Reshaping a nanobody against a PPOX class oxidoreductase

The nanobody covers a surface formed by a largely hydrophobic helix and the neighbouring strands and loops of its target, a PPOX class F420-dependent oxidoreductase from Nitrososphaerota. Every structure and binding effect described here is computed, and none is measured.

Target sequence: MYHITYMSEDKLSQLSNFKYINIETFKKNGSGVRTPIWFIIYQDIIYFRTDSKSGKVKRIRNNPHVRIAPCDIRGNLKGIWFDGKAKFADSKESSIVFSMIDKKYGFLTALIRSFNKIRGTNPIAMAIVLD

Starting nanobody: EVQLVESGGGLVQTGGSLRLSCTASGSGFSTKVLGWYRQVPGTQYELVAGISPNGLAKYEDSVKGRFTISRDNAKNTLYLQMNSLKPEDTGMYYCAGLNPFDLDYSWGQGTQVTVSS

Modelled complex:
């Protein structure tokens, strides 16, 4: 059995019931950095929100290849890794993504807004398209 | 790296009170959004309460009015005052960072809270 069906919809269904994914982004030397993140799925694309100045954004600018896997909040894996490519979301996508993330993650919305104001962070939305 | 150590758990009767503490080593405590999670083994982690660097607190509905989260940045310590405890509050309690951009904080071993009927 040498062929695995690479259906994005099938991979997305494996992720849809999880609150967190572990994202692996890669340094120039090829080594990976793994972090659990909040995510949503919208129109068959995975989105997450992060600080524009984060290490993961810097790594994605250099190498858009990423891996993701479902996990608990501590990063313990709950499924297999999927390969994909990350890119920046446009402004219209970002507005929708921010709203959906706020709804998915519930009562923390006020904390997220307070955190952003106090730290001066510049949150952006990123898209992940699975291979 | 920030290391977190929880304490203050124990066995208490329904209606009782406990005060949990979480002491951080390392730098940057005062800038972190922090929270308390709980878990009954074999279940998902539940975020119980969170607090911003400037003291804005939010609570999960089932604990609102009974639990109070607070922080003392001078002592690098996070607190959870738990009043009117119920058997469903039983679990292992952890403090952790709530940075929405990066959830990769070190977690401590936790502190057990057991509420007997």
């Amino acid at each position: 059995m040498y062929h695995i069906t690479y259906m994005s919809e099938d991979k997305l269904s494996q992720l849809s019931n999880f609150k967190y994914i572990n994202i692996e982004t890669f340094k120039k030397n090829g080594s990976g950095v793994r972090t659990p993140i909040w995510f949503i799925i919208y129109q068959d694309i995975i989105y997450f929100r992060t600080d524009s100045k984060s290490g993961k954004v810097k790594r994605i600018r250099n190498n858009p290849h990423v891996r993701i896997a479902p996990c608990d909040i501590r990063g313990n894996l709950k499924g297999i890794w999927f390969d994909g490519k990350a890119k920046f979301a446009d402004s219209k996508e970002s507005s929708i993504v921010f709203s959906m993330i706020d709804k998915k993650y519930g009562f923390l919305t006020a904390l997220i807004r307070s955190f952003n104001k106090i730290r001066g962070t510049n949150p952006i939305a990123m898209a992940i398209v699975l291979d | 790296e920030v290391q977190l150590v929880e304490s203050g758990g124990g066995l208490v009767q329904t209606g009782g009170s406990l005060r949990l503490s979480c002491t951080a080593s390392g730098s940057g405590f005062s800038t972190k959004v922090l929270g308390w999670y709980r878990q009954v083994p074999g279940t998902q982690y539940e975020l119980v309460a969170g607090i911003s660097p400037n003291g804005l607190a939010k609570y999960e509905d089932s604990v609102k009015g009974r639990f109070t989260i607070s922080r003392d940045n001078a002592k690098n310590t996070l607190y959870l005052q738990m009043n009117s405890l119920k058997p469903e509050d039983t679990g292992m309690y952890y403090c952790a960072g709530l940075n929405p951009f990066d959830l990769d904080y070190s977690w401590g071993q936790g502190t057990q809270v057991t509420v007997s009927s």

Numbering runs sequentially along each chain and follows no antibody scheme. At the start, the nanobody's CDR1 and CDR2 lie along the target helix around Leu111 and Phe115, while CDR3 reaches toward the target's Trp38 and Arg49. Framework residues Tyr37, Tyr45 and Trp107 gather around the target loop bearing Ile73. All replacements are in the nanobody, and each mutant is compared with the parent, the best design so far.

Mutant 1. Ser52Tyr + Phe101Leu is less likely to bind, by the model, and the parent stays. No reliable pose emerges. In the parent, CDR2 Ser52 rests on the target's Leu111, and CDR3 Phe101 lies against target residues Arg49, Thr50 and Pro123. Tyrosine may crowd the helix, or leucine may fill the ring's place poorly; the pair cannot tell us which.

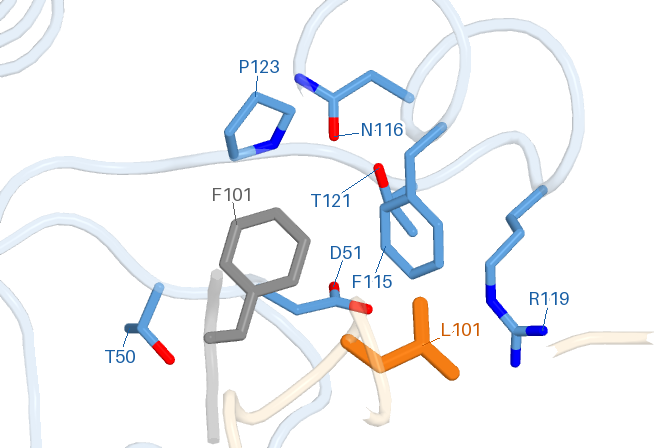
Phe101Leu laid onto the parent's pose near target Thr50, Asp51 and Pro123, with the old side chain gray, the new one orange and target residues blue. Dashes in these pictures mark polar contacts in a single prediction; the text follows the consensus of the predictions, so the two can differ.

Mutant 2. Asn54Ser + Tyr59Ile leaves predicted binding about the same, so the parent is kept. CDR2 Asn54 hydrogen-bonds to the target's Ser114 and touches its Ile118, whereas the shorter serine only grazes Ser114. Either residue at position 59 merely brushes target Phe107. Nanobody Thr31 also loses its hydrogen bond to target Arg119, which suggests that these polar contacts contribute little.

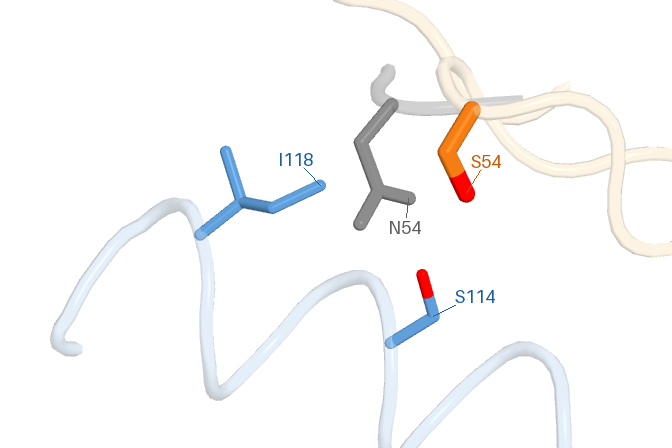
Asn54Ser beside target Ser114 and Ile118.

Mutant 3. Ser52Thr + Asp104Thr is expected to help, and becomes the parent. Thr52 keeps the contact with target Leu111, while CDR3 Thr104 meets the target's Thr35, where aspartate had no lasting partner. Nanobody Tyr94, Leu98 and Tyr105 gain contacts with target Arg74, Ile112 and Ile73, respectively. Nanobody Val33 leaves target Phe115, and hydrogen bonds to target Arg119 and Arg74 disappear. Removing a charge may let CDR3 settle closer, though neither replacement is tested alone.

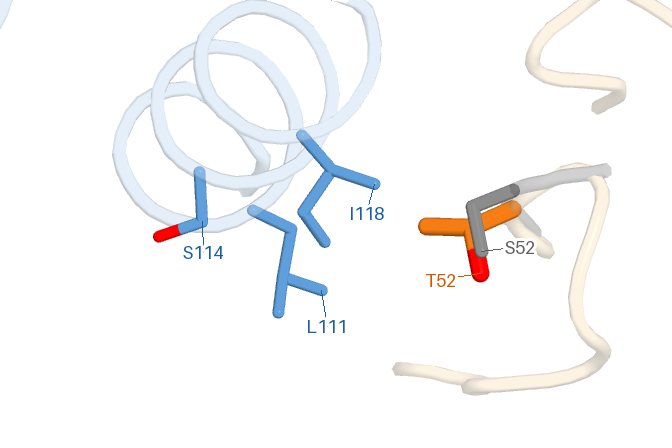
Ser52Thr among target Leu111, Ser114 and Ile118.

Mutant 4. With Lys32Tyr + Leu56Tyr, the model finds binding far less likely, and both are dropped. The complex has no dependable pose. CDR1 Lys32 makes no steady contact in the parent, but CDR2 Leu56 sits on the target's Leu111. Suspicion therefore falls on position 56, where a broad ring may spoil the fit between the leucines.

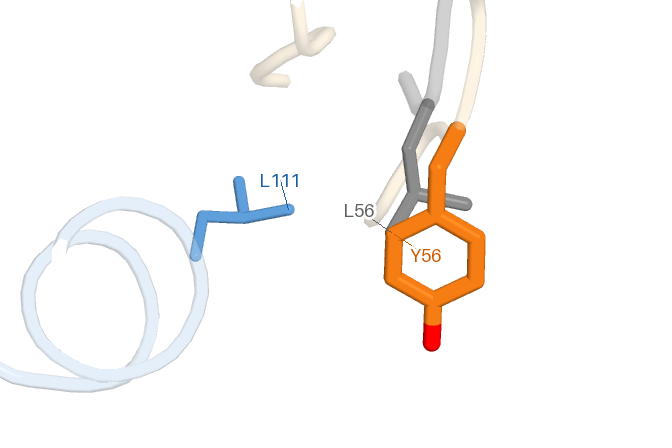
Leu56Tyr next to target Leu111.

Mutant 5. Pro100Glu + Phe101Pro is expected to hurt, and is not kept. In this parent, CDR3 Pro100 lies on target Phe115 and its backbone hydrogen-bonds to target Asn116, while Phe101 nestles among the target's Asp51, Asn116, Arg119 and Thr121. Glu100 forms a salt bridge with Arg119 instead, and Pro101 only skims target Asp51 and Ser54. An exposed charge pair apparently cannot repay the lost packing.

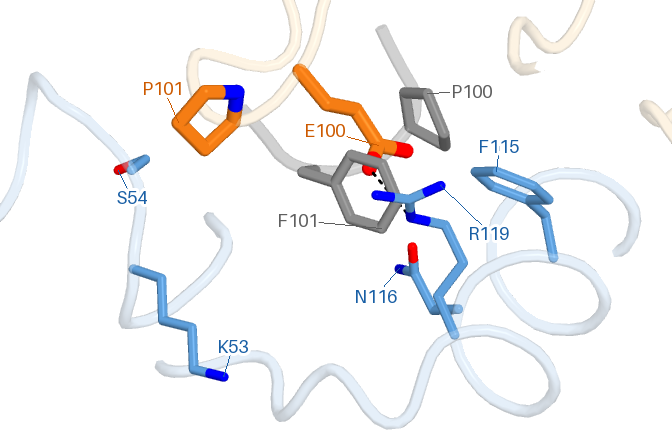
Pro100Glu + Phe101Pro, with the parent laid onto the new pose, near target Ser54, Phe115, Asn116 and Arg119.

Mutant 6. Lys32Tyr + Thr52Ser is far more likely to bind, by the model, and takes over as parent. The restored Ser52 still touches target Leu111 and now hydrogen-bonds to target Ser114. Nanobody Asn54 bonds to the backbone of that same serine, and nanobody Val33 and Leu98 gain contacts with target Ile112 and Leu108, respectively. Tyr32 has no steady target contact, so any effect it has is probably indirect. Its presence here also strengthens the case against Leu56Tyr in mutant 4.

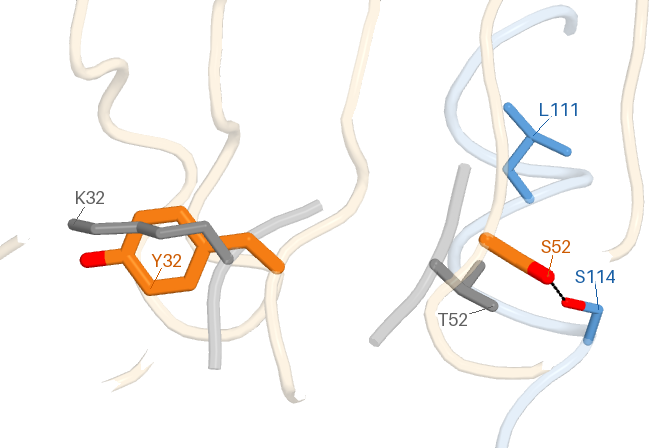
Lys32Tyr + Thr52Ser, shown with target Leu111 and Ser114.

Mutant 7. Ser52Asp + Leu98Phe is expected to hurt greatly, leaving the parent in place. The model cannot settle on a pose. Aspartate would bring a charge against target Leu111, where serine fits and bonds to target Ser114. CDR3 Leu98 already fills the space among the target's Trp38, Leu108 and Ile112, which may be too tight for phenylalanine.

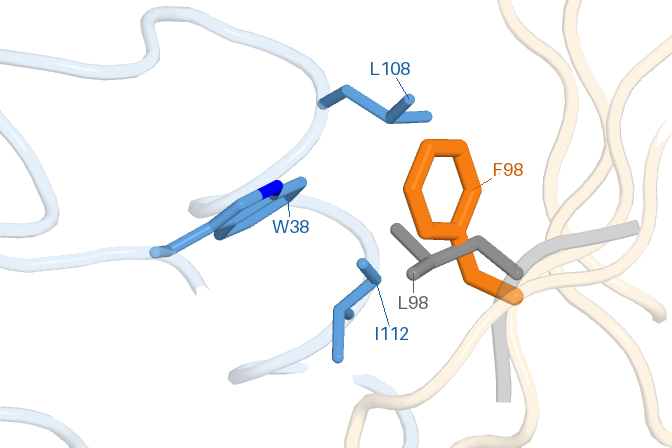
Leu98Phe among target Trp38, Leu108 and Ile112.

Mutant 8. Lys58Ile + Leu103Gly makes binding much less likely in the model, and is set aside. No convincing pose remains. In the parent, CDR2 Lys58 stretches across target Phe107 and Leu111, showing how lysine's long carbon chain can serve as a hydrophobic surface. CDR3 Leu103 covers target Trp38 and Arg49. Glycine would strip away that cover and could loosen the loop.

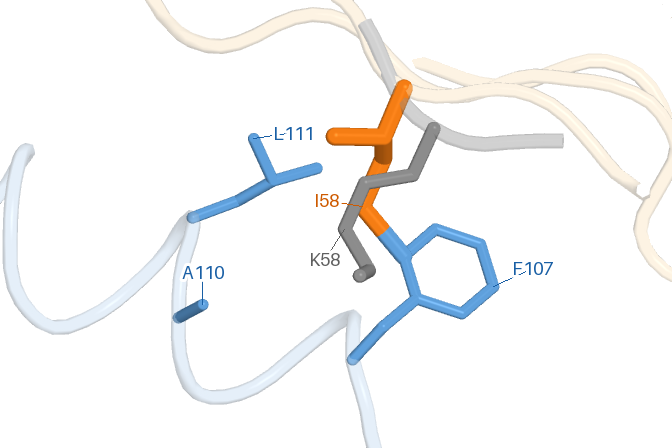
Lys58Ile beside target Phe107, Ala110 and Leu111.

Mutant 9. For Ser52Arg + Tyr59Phe, the prediction is a steep loss, and the parent stands. The nanobody has no trustworthy placement. Tyr59 hardly reaches target Phe107, and its replacement in mutant 2 came with little change. Arginine is thus the likelier cause, being long and charged where serine tucks against target Leu111 and Ser114.

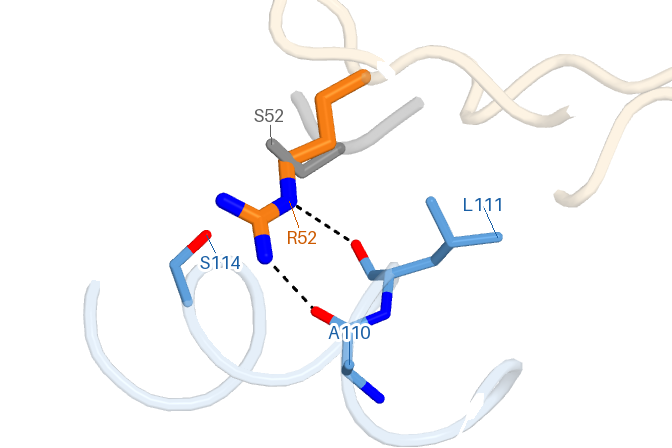
Ser52Arg facing target Ala110, Leu111 and Ser114.

Mutant 10. Val33Met + Asp102Tyr is far less likely to bind, by the model, and is discarded. Its pose is unresolved. CDR1 Val33 sits against target Leu111 and Ile112 in the parent, while CDR3 Asp102 lightly borders target Arg49, Thr50, Asp51, Ser54 and Lys56. Both new side chains are larger and may not fit. Losing a negative charge near the target's arginine and lysine could also matter.

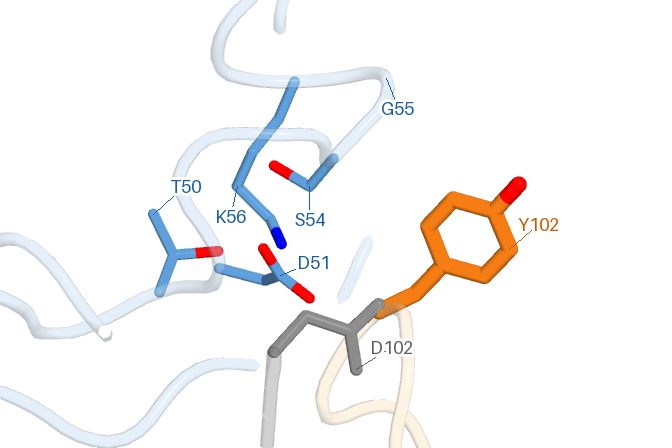
Asp102Tyr near target Thr50, Asp51, Ser54 and Lys56.

Mutant 11. Thr31Val + Gly50Ala is expected to help, and both are carried forward. CDR1 Thr31 only grazes target Phe115, but valine, with a methyl in place of the hydroxyl, packs against the ring. CDR2 Ala50 keeps glycine's light touch on target Phe107 and Leu111 and extends it to Leu108, although nanobody Tyr105 loses its contact there. Small nonpolar additions seem to suit this hydrophobic helix.

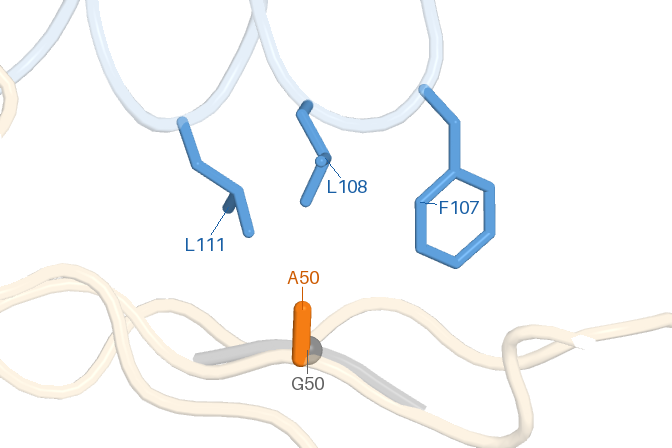
Gly50Ala facing target Phe107, Leu108 and Leu111.

Mutant 12. Pro53Thr + Lys58Leu sharply lowers the modelled likelihood of binding, and the parent is retained. CDR2 Thr53 still meets target Phe115, and Leu58 still meets target Phe107 and Leu111. Elsewhere, nanobody Tyr105 loses its hydrogen bond to target Trp38, Leu103 takes over from Pro100 on target Ile112, and Tyr94 gains target Arg74. These shifts hardly explain so large a drop, but proline's rigidity may help hold CDR2 in shape.

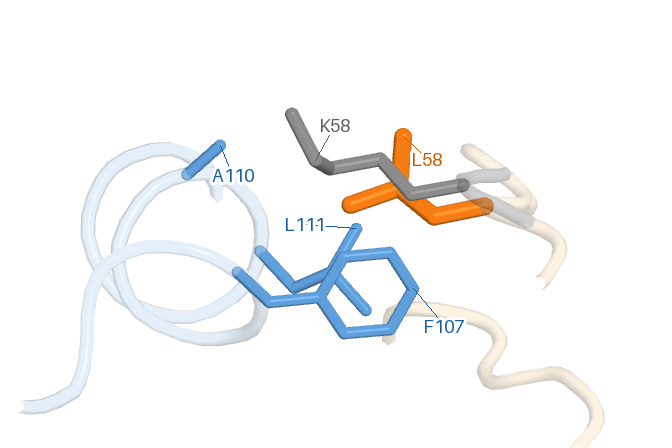
Lys58Leu alongside target Phe107, Ala110 and Leu111.

Mutant 13. Leu56Phe + Tyr105Asp is expected to hurt badly, and neither is adopted. The model offers no firm pose. In the parent, CDR3 Tyr105 lies against target Trp38 and Ile73 and hydrogen-bonds to the tryptophan, so aspartate would put a charge on a largely nonpolar patch. Position 56 again receives a ring where leucine fits against target Leu111.

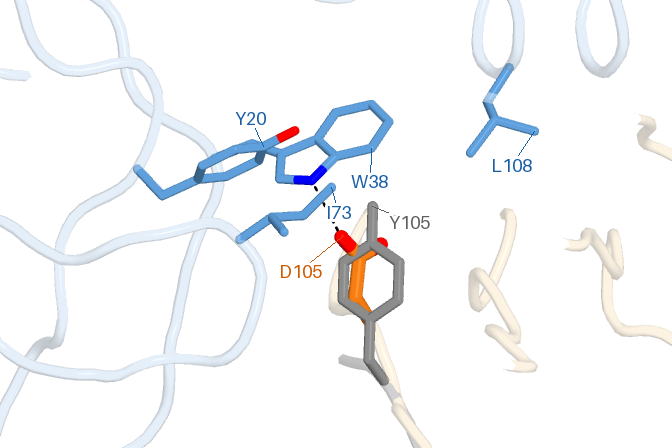
Tyr105Asp among target Tyr20, Trp38, Ile73 and Leu108.

Mutant 14. By the model, Phe101Trp + Tyr105Ile is much less likely to bind, so the parent continues. Trp101 preserves the backbone-to-backbone hydrogen bond with target Asp51 and the packing on target Asp51 and Thr121, but trades target Phe115 for Ile118. Ile105 holds target Ile73 yet lets go of Trp38, and nanobody Tyr94 picks up target Arg74. Losing these contacts between aromatic rings may be the cost.

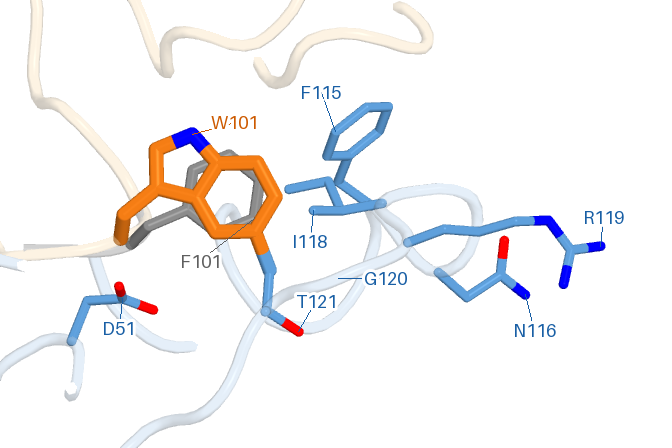
Phe101Trp among target Asp51, Phe115, Ile118 and Thr121.

Mutant 15. Lys58Glu + Tyr59Asp is expected to hurt, and the parent is unchanged. Glu58 keeps target Phe107 but no longer reaches Leu111, and Asp59 loses even tyrosine's faint touch on Phe107. Shorter, acidic side chains probably cover this hydrophobic end of the helix less well.

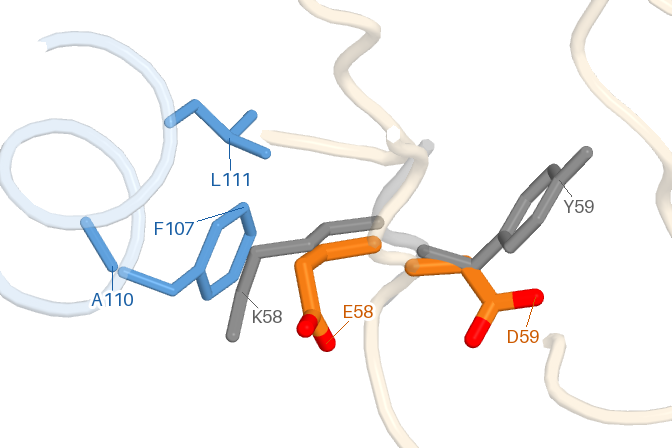
Lys58Glu + Tyr59Asp near target Phe107, Ala110 and Leu111.

The best design overall is mutant 11, which differs from the start by Thr31Val + Lys32Tyr + Gly50Ala + Asp104Thr. Its interface is predicted with confidence, and by the model it is far more likely to bind than the starting nanobody.

Final nanobody: EVQLVESGGGLVQTGGSLRLSCTASGSGFSVYVLGWYRQVPGTQYELVAAISPNGLAKYEDSVKGRFTISRDNAKNTLYLQMNSLKPEDTGMYYCAGLNPFDLTYSWGQGTQVTVSS

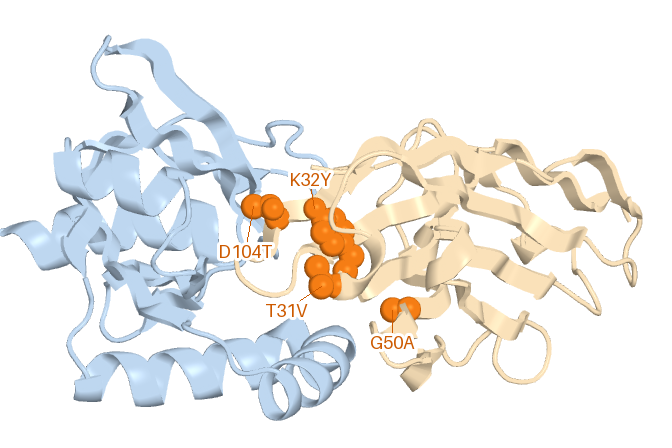
The whole final complex, with the target pale blue, the nanobody pale orange and side chains that differ from the start as orange spheres.

For this target, the predictions favor close, modestly sized nonpolar contacts along the helix. The nanobody's Val31, Pro53 and Pro100 meet target Phe115, while Val33, a small Ser52, Leu56 and the long chain of Lys58 surround target Leu111. Framework Leu47 covers target Phe107 and Leu108, with Ala50 touching lightly nearby. In CDR3, the favored arrangement has Leu98, Leu103 and Tyr105 on target Trp38, and Phe101 against target Phe115 with its backbone bonded to target Asp51. Framework Tyr37, Tyr45 and Trp107 provide an aromatic seat for target Ile73, though they are never varied here.

Since replacements come in pairs, the cautions are inferences. The predictions argue against bulk or charge at nanobody position 52, rings at 56, shorter side chains at 58, larger ones at 33 and 98, and giving up Phe101 or Tyr105. They favor preserving the existing packing over trading it for a salt bridge.